User: The target is nitrogen regulatory protein P-II from Rhodospirillaceae, and the binder is a nanobody.

Target: MANLYPEKLITIITTSMLEERLVRVFHERGTSGYTIVPARGAGSRGEQTGMDFDANILVKVVLPADRMDPVLGDLKRLIGQGHHLTIYVGDVAVIRPEKFTKPFGA

Starting nanobody: DVQLVESGGGLVQPGGSLRLSCAYSGSGFRVLALDWYRQAPGKERELVAGIGRFLGASADSTNYADSVKGRFTISRDSAKNTVYLQMNSLKPEDTAVYYCNAFVLRGNVIQAYWGQGTQVTVSS

Predicted complex (target, then binder):
């Protein structure tokens, strides 16, 4: 049997000013890991439009399925406060040697 | 695009009740959450109540701001594409513009949409 395990992927494009808040979300919700890179792109409100000039970041976070909804809830709260986030969701398969530990569901 | 239309606001005496409605329309999306926010003059917009079923859940869950628990009830009629906020035991402090907010999935992209708002005034 392959040791690939299904997980969720959230991709977030937003202002670098939110970086510390996003990292706090990821730590508090027990995600599997995240990567943050500087980014440029086009789009607004999820549509193809102009590009933001300032300090955007692209964040990719991998998490178990049962952590997806708590994280989405926190992102929704940021949007409700007036922050602009573009959020993509997806499925991935990962190799996980610690399948029997519960670092994400506990 | 998703369109949200709030209704049901008005003037009511303290202790009274109102029922707000938010009808949502459009195609090509799955609704993940529907929230009511409110904003009083000079204050920041605040979450009042939410209802939703995110990607991993099999049933809707609800949440409420502490200031409205026990007095307000959020509900959804998916067949009518409408979310409701039943507001009982209204207080002057509930006076605000109430906004509906939808958190939707379109393809693999999550987007938020806002309604235009409906005024609720609680006064003698």
């Amino acid at each position: 049997m392959a040791n690939l395990y299904p997980e969720k992927l959230i991709t977030i494009i937003t202002t670098s000013m939110l970086e510390e808040r996003l990292v706090r979300v990821f730590h508090e919700r027990g995600t599997s890991g995240y990567t943050i890179v500087p980014a440029r792109g086009a789009g607004s409100r999820g549509e193809q439009t102009g590009m933001d000039f300032d300090a955007n970041i692209l964040v990719k976070v991998v998490l178990p399925a049962d952590r997806m909804d708590p994280v989405l809830g926190d992102l929704k709260r940021l949007i409700g406060q007036g922050h602009h986030l573009t959020i993509y969701v997806g499925d991935v398969a990962v190799i996980r040697p610690e399948k029997f530990t519960k670092p994400f569901g506990a | 695009d998703v369109q949200l239309v709030e209704s049901g606001g008005g003037l009511v005496q303290p202790g009274g009740s109102l029922r707000l409605s938010c009808a949502y329309s459009g195609s090509g999306f799955r609704v993940l959450a529907l929230d009511w926010y409110r904003q009083a003059p000079g204050k920041e917009r605040e979450l009042v109540a939410g209802i939703g079923r995110f990607l991993g859940a099999s049933a809707d869950s609800t949440n409420y701001a502490d200031s409205v628990k026990g007095r307000f009830t959020i509900s959804r009629d998916s067949a009518k594409n409408t979310v409701y906020l039943q507001m009982n035991s209204l207080k002057p402090e509930d006076t605000a513009v109430y906004y509906c907010n939808a958190f939707v999935l379109r393809g693999n992209v999550i987007q938020a949409y806002w309604g235009q708002g409906t005024q609720v005034t609680v006064s003698s």

What is the site like?

Advisor: It combines a helix face, spanning target M68 to G80, with neighbouring strands carrying K8 and T86 to V89. Every structure and binding outcome here is predicted rather than measured. Numbering is sequential along each chain, not by an antibody scheme.

User: Binder G56 in CDR2 makes a backbone hydrogen bond to target D69, while binder S58 has no lasting contact. Does G56Y+S58T favour or disfavour complex formation?

Advisor: It is predicted to favour it, so this candidate becomes the reference, the design that edits build on and are compared with. Y56 keeps the backbone bond, hydrogen-bonds to target K8 and rests against K8, M68 and D69. That added surface may explain the gain, though the edits are not separated.

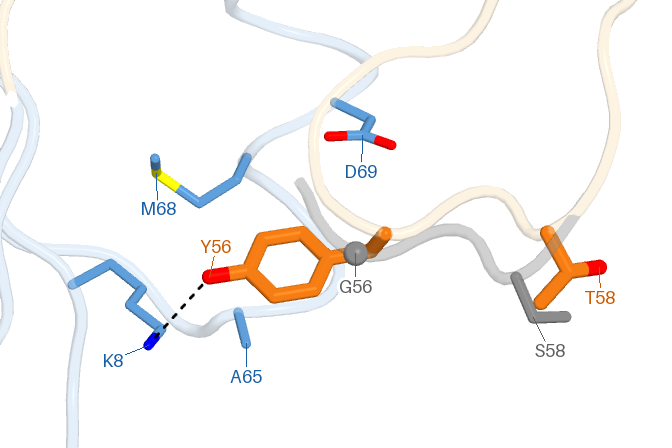
G56Y+S58T near target K8, A65, M68 and D69, with old side chains gray, new ones orange and target residues blue. These views use one predicted model apiece and draw its polar contacts as dashes; the text goes by what most predictions agree on, which may be fewer bonds.

User: Binder A112 in CDR3 sits against target I79. In which direction does A112G push binding?

Advisor: Upward, in the prediction, making this the reference. G112 only grazes I79, but binder F103 now reaches target L72, and binder Q111 touches and hydrogen-bonds to target T86. Removing the methyl group may let the loop settle closer.

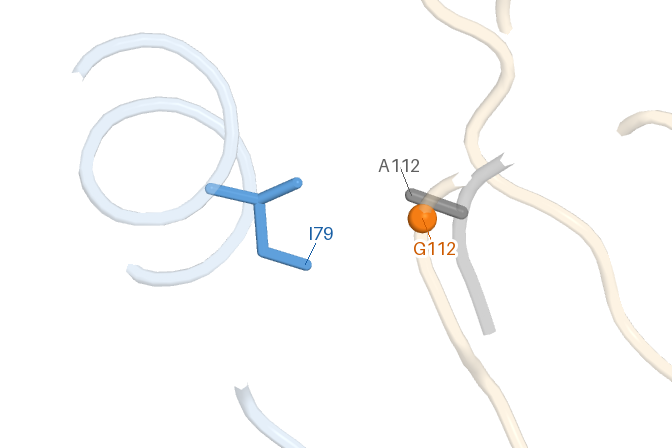
A112G beside target I79.

User: Binder Y56 hydrogen-bonds to target K8 and touches M68 and D69. How would you rate Y56N?

Advisor: Most likely neutral for predicted binding, so the reference stands. N56 keeps the D69 contacts and trades K8 and M68 for a hydrogen bond to the backbone of target A65, which may compensate.

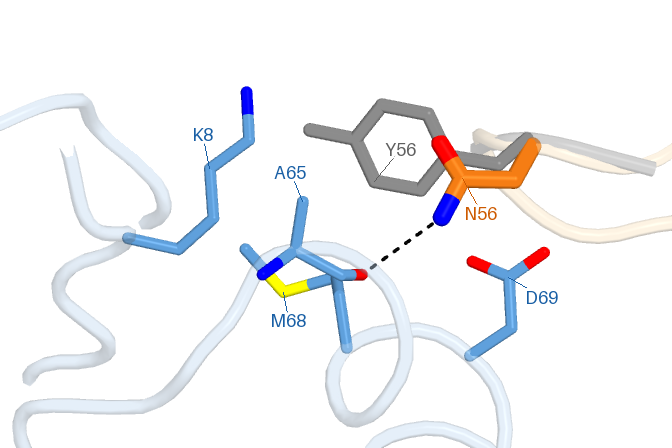
Y56N among target K8, A65, M68 and D69.

User: Binder F54 in CDR2 lies across target D69, L72, G73 and K76, while binder Y56 meets target K8, M68 and D69. How does F54Y+Y56L affect the thermodynamic favourability of binding?

Advisor: As computed, it is about the same, and the reference stays. Y54 covers the same residues, while L56 touches target A65 and D69 and retains the backbone bond. The bond to K8 seems dispensable.

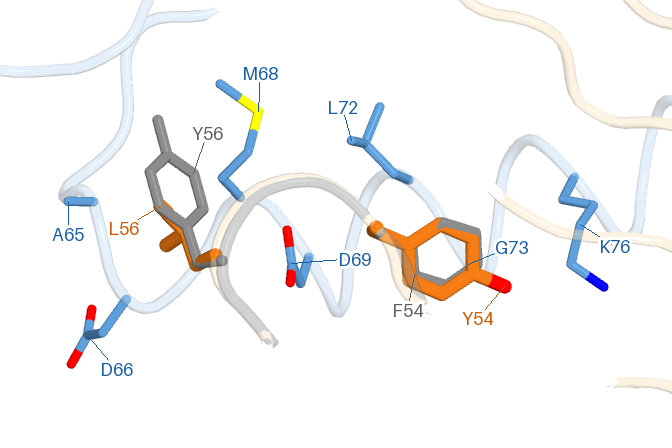
F54Y+Y56L with target A65, M68, D69, L72, G73 and K76.

User: Binder A33 in CDR1 touches target K76. L55 in CDR2 touches target L72 and V89, and its backbone bonds to D69. Is A33Q+L55P predicted to bind more strongly?

Advisor: No, it is predicted to bind more weakly and is set aside. Q33 still meets K76, but P55 keeps only L72. Proline has no backbone NH to donate to D69, a plausible cause, although A33Q may contribute.

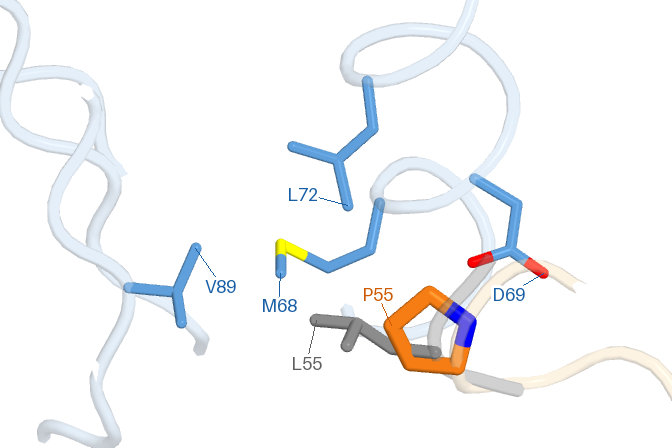
L55P near target M68, D69, L72 and V89.

User: Binder F103 in CDR3 nestles among target L72, K76, I79 and I87. Would binding be better or worse after F103W?

Advisor: Far worse, by prediction, so F103 stays. W103 gains target L75 but loses I87. The larger ring probably fits poorly between helix and strand.

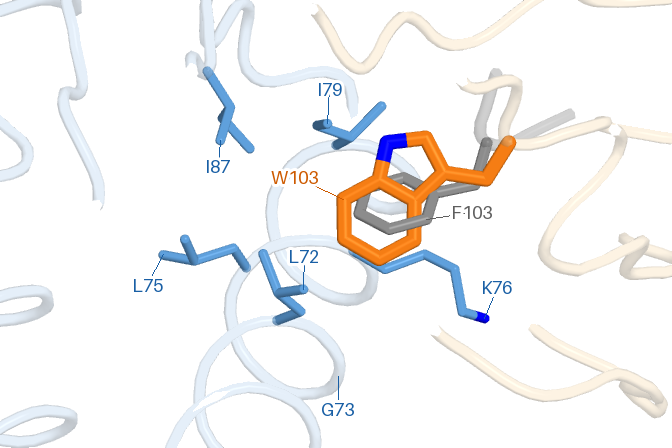
F103W among target L72, L75, K76, I79 and I87.

User: Binder T58 has no stable contact. N108 in CDR3 touches target V89 and bonds to its backbone through both main chain and side chain. Is complex formation favoured or disfavoured by T58S+N108G?

Advisor: It is predicted to be disfavoured, and neither edit is kept. S58 likewise forms no lasting contact, and G108 retains only the bond between backbones. Losing the asparagine side chain is a likely cause, but an indirect effect of T58S is possible.

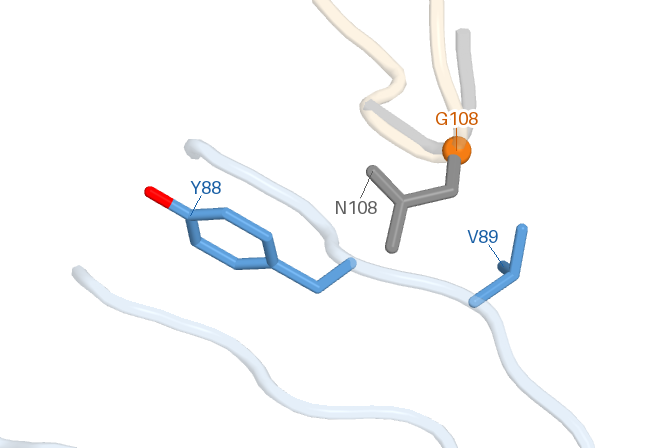
N108G beside target Y88 and V89.

User: Binder F54 covers target D69, L72, G73 and K76. Which way does F54S move binding?

Advisor: Downward, as modelled, so the reference holds. S54 touches and hydrogen-bonds to D69 but leaves the others, and binder F103 loses target I87. A small polar group apparently cannot replace broad packing along the helix.

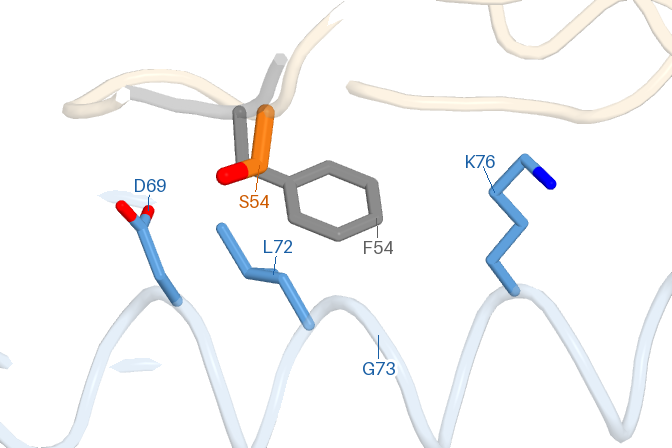
F54S against target D69, L72, G73 and K76.

User: Binder A33 meets target K76, and binder F54 spans that same helix patch. How does A33Y+F54M rate?

Advisor: Most likely beneficial for predicted binding, and this candidate becomes the reference. Y33 lies against K76, while M54 keeps target D69, L72 and K76 but not G73. Tyrosine may cover more of the lysine's hydrocarbon chain while methionine preserves nonpolar packing, but neither can be credited alone.

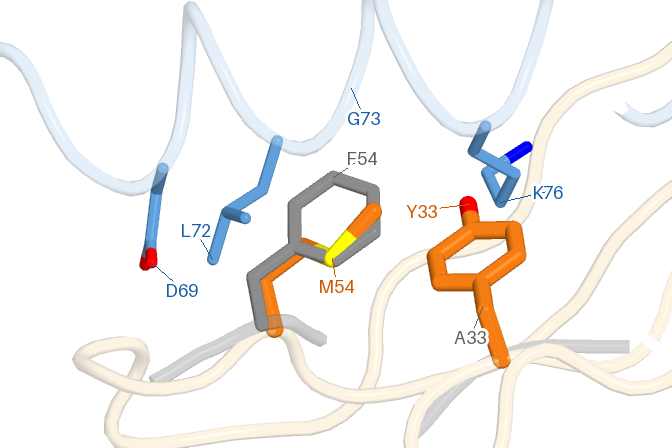
A33Y+F54M with target D69, L72, G73 and K76.

User: Binder F103 touches target L72, K76, I79 and I87. I110, also in CDR3, rests on target L72 and I87 and pairs with the I87 backbone. What does F103I+I110L do to the favourability of binding?

Advisor: It goes down in the prediction, leaving the reference unchanged. L110 preserves those contacts, but I103 reaches only K76 and I79. Isoleucine may be too short to bridge helix and strand, though the altered shape at 110 could also matter.

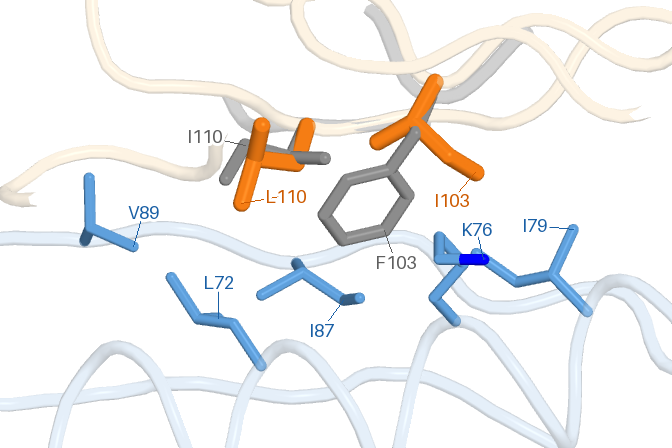
F103I+I110L among target L72, K76, I79, I87 and V89.

User: Binder Y56 contacts target K8, M68 and D69. Is the Y56H candidate predicted to bind more strongly?

Advisor: No, its predicted binding is comparable, so Y56 remains. H56 loses K8, keeps the M68 and D69 contacts, and adds another hydrogen bond to D69. As with asparagine and leucine, the backbone bond survives, which may be why this position accepts such varied side chains.

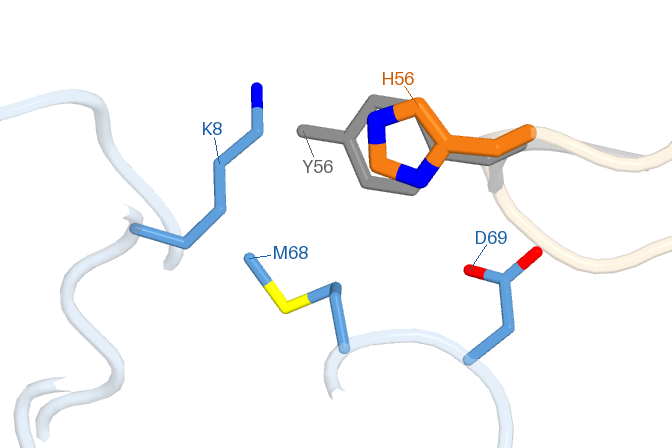
Y56H near target K8, M68 and D69.

User: Binder F103 sits among target L72, K76, I79 and I87, and Q111 in CDR3 touches and hydrogen-bonds to target T86. Would the nanobody bind better or worse after F103D+Q111E?

Advisor: Far worse, as computed, and the candidate is dropped. No reliable bound arrangement emerges, so its contacts are unknown. Burying a carboxylate in a largely nonpolar pocket is probably costly, and the second negative charge may add to the problem.

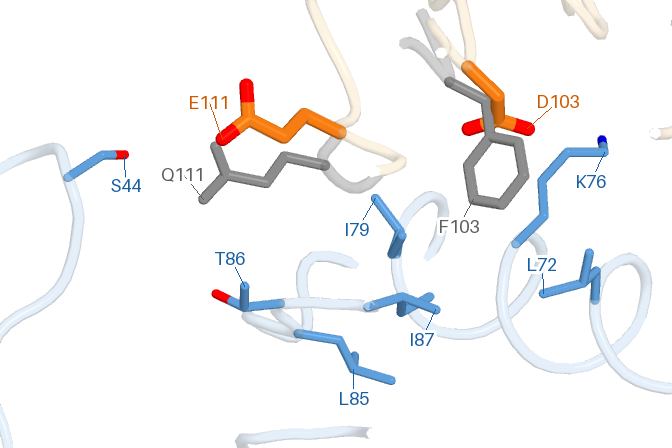
F103D+Q111E with target L72, K76, I79, T86 and I87.

User: Binder D35 in CDR1 forms a salt bridge with target K76. Is complex formation favoured or disfavoured by D35V?

Advisor: Strongly disfavoured, by prediction, so D35 is retained. The nanobody can no longer be placed on the target with confidence. Valine cannot pair with the lysine's charge, and so large an effect from a single edit suggests that the salt bridge anchors the interface.

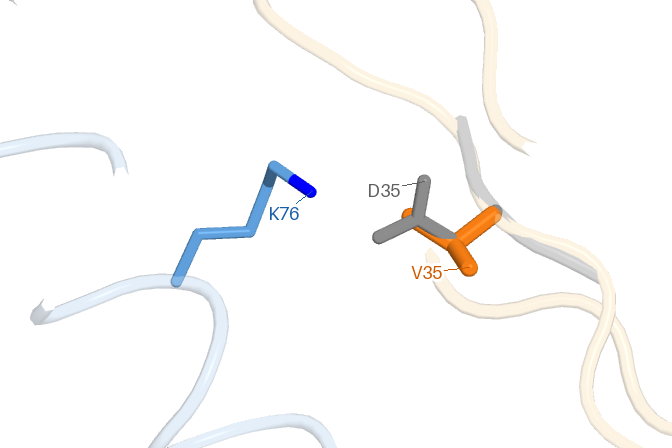
D35V beside target K76, with the candidate laid onto the reference's pose.

User: Binder Y33 lies against target K76, and binder D35 pairs with its charge. In which direction does Y33K+D35P push binding?

Advisor: Steeply downward, as modelled, so the reference stands. The predicted complex is too uncertain to read contacts from. Proline removes the salt bridge and may distort the backbone, while K33 may repel target K76. Given D35V, losing the aspartate could be enough by itself.

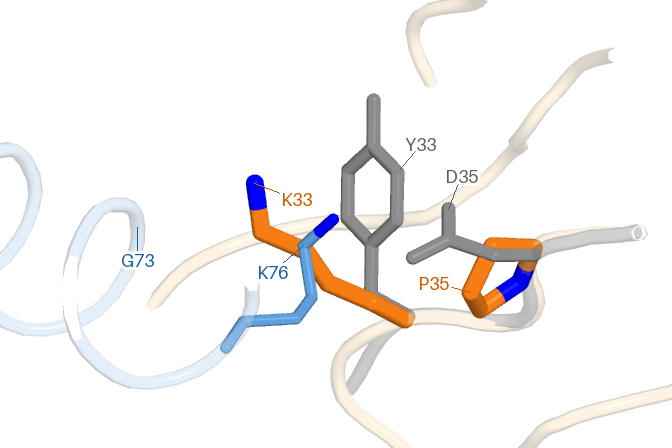
Y33K+D35P near target G73 and K76, superimposed on the reference's pose.

User: Binder L55 touches target L72 and V89 and bonds to D69 through its backbone. N101 in CDR3 just brushes target I79 and G80. How would you rate L55R+N101F?

Advisor: Most likely very harmful to predicted binding, and neither edit is kept. R55 holds on to D69 and V89 but loses L72, while F101 presses against target K76 and I79. Elsewhere, binder Y56, N108 and Q111 lose their side-chain hydrogen bonds to target K8, V89 and T86, respectively. The added bulk or charge may shift the whole nanobody, but which edit is responsible is unclear.

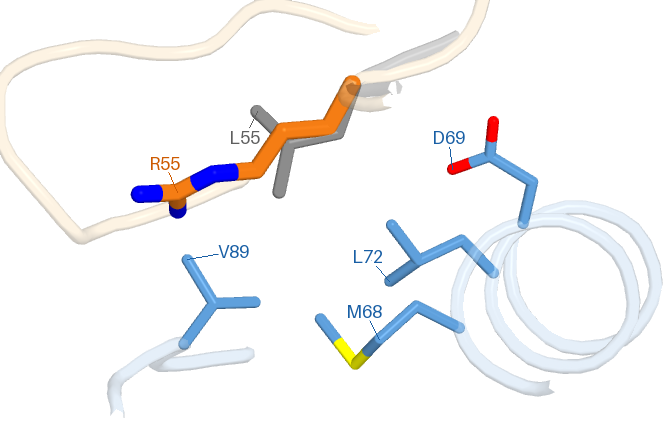
L55R near target M68, D69, L72 and V89.

User: Binder V109 in CDR3 rests on target Y88. Binder I110 touches target L72 and I87 and pairs with the I87 backbone. How does V109Y+I110V affect the thermodynamic favourability of binding?

Advisor: It is predicted to fall sharply, so the reference holds. No trustworthy placement is found, leaving no contacts to explain the drop. Tyrosine might crowd Y88, or the shorter valine might leave a gap beside L72 and I87.

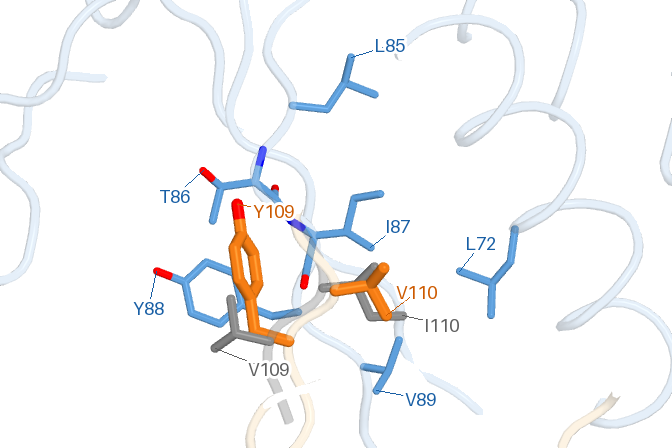
V109Y+I110V along target L72 and L85 to V89, overlaid on the reference's pose.

User: Binder Y33 touches target K76, and binder N108 touches and hydrogen-bonds to target V89. Is Y33A+N108G predicted to bind more strongly?

Advisor: No, it is expected to bind more weakly and is set aside. A33 still meets K76, and G108 keeps only the backbone pairing with V89. Both candidates with N108G fare worse, which suggests that the asparagine matters, although losing the ring at 33 may contribute here.

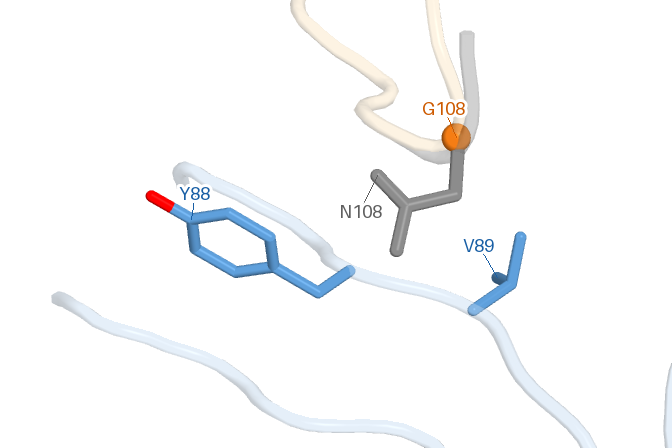
N108G next to target Y88 and V89.

User: Which design is best overall, and what does this target want from a binder?

Advisor: The best carries A33Y+F54M+G56Y+S58T+A112G. It is predicted to bind far better than the starting nanobody, with a confidently modelled interface.

Final nanobody: DVQLVESGGGLVQPGGSLRLSCAYSGSGFRVLYLDWYRQAPGKERELVAGIGRMLYATADSTNYADSVKGRFTISRDSAKNTVYLQMNSLKPEDTAVYYCNAFVLRGNVIQGYWGQGTQVTVSS

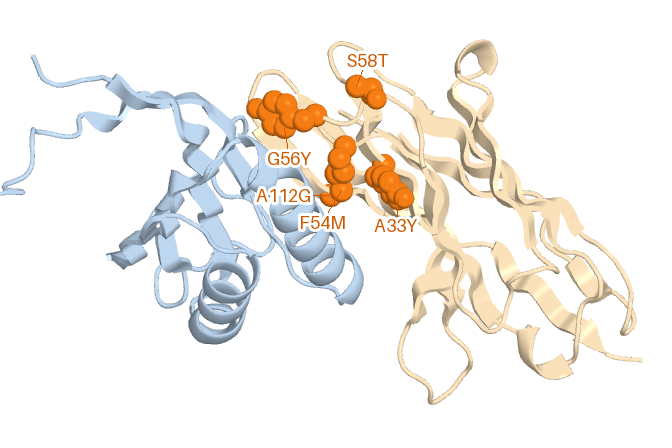
The whole final complex, with the target pale blue, the binder pale orange and side chains that differ from the start as orange spheres.

The predictions favour a binder that grips both the helix and the adjacent strand. On the helix, they favour aspartate at binder 35 to pair with target K76, and a sizeable, largely nonpolar side chain at binder 54, with methionine there alongside tyrosine at 33 doing best. The backbone of binder 55 to 57 holds target D69. Leucine suits binder 55, while 56 accepts tyrosine, histidine, asparagine or leucine.

Between helix and strand, they favour phenylalanine at binder 103, with glycine at 112 apparently letting the loop settle. Along the strand, they favour keeping binder N108, V109, I110 and Q111, which combine hydrogen bonds with close packing on target T86 to V89.

They argue against removing the charge at binder 35, shrinking 54 to serine or enlarging 103 to tryptophan. From paired edits only, they also warn against proline or arginine at 55, phenylalanine at 101, isoleucine or aspartate at 103, glycine at 108, and resizing 109 and 110 together.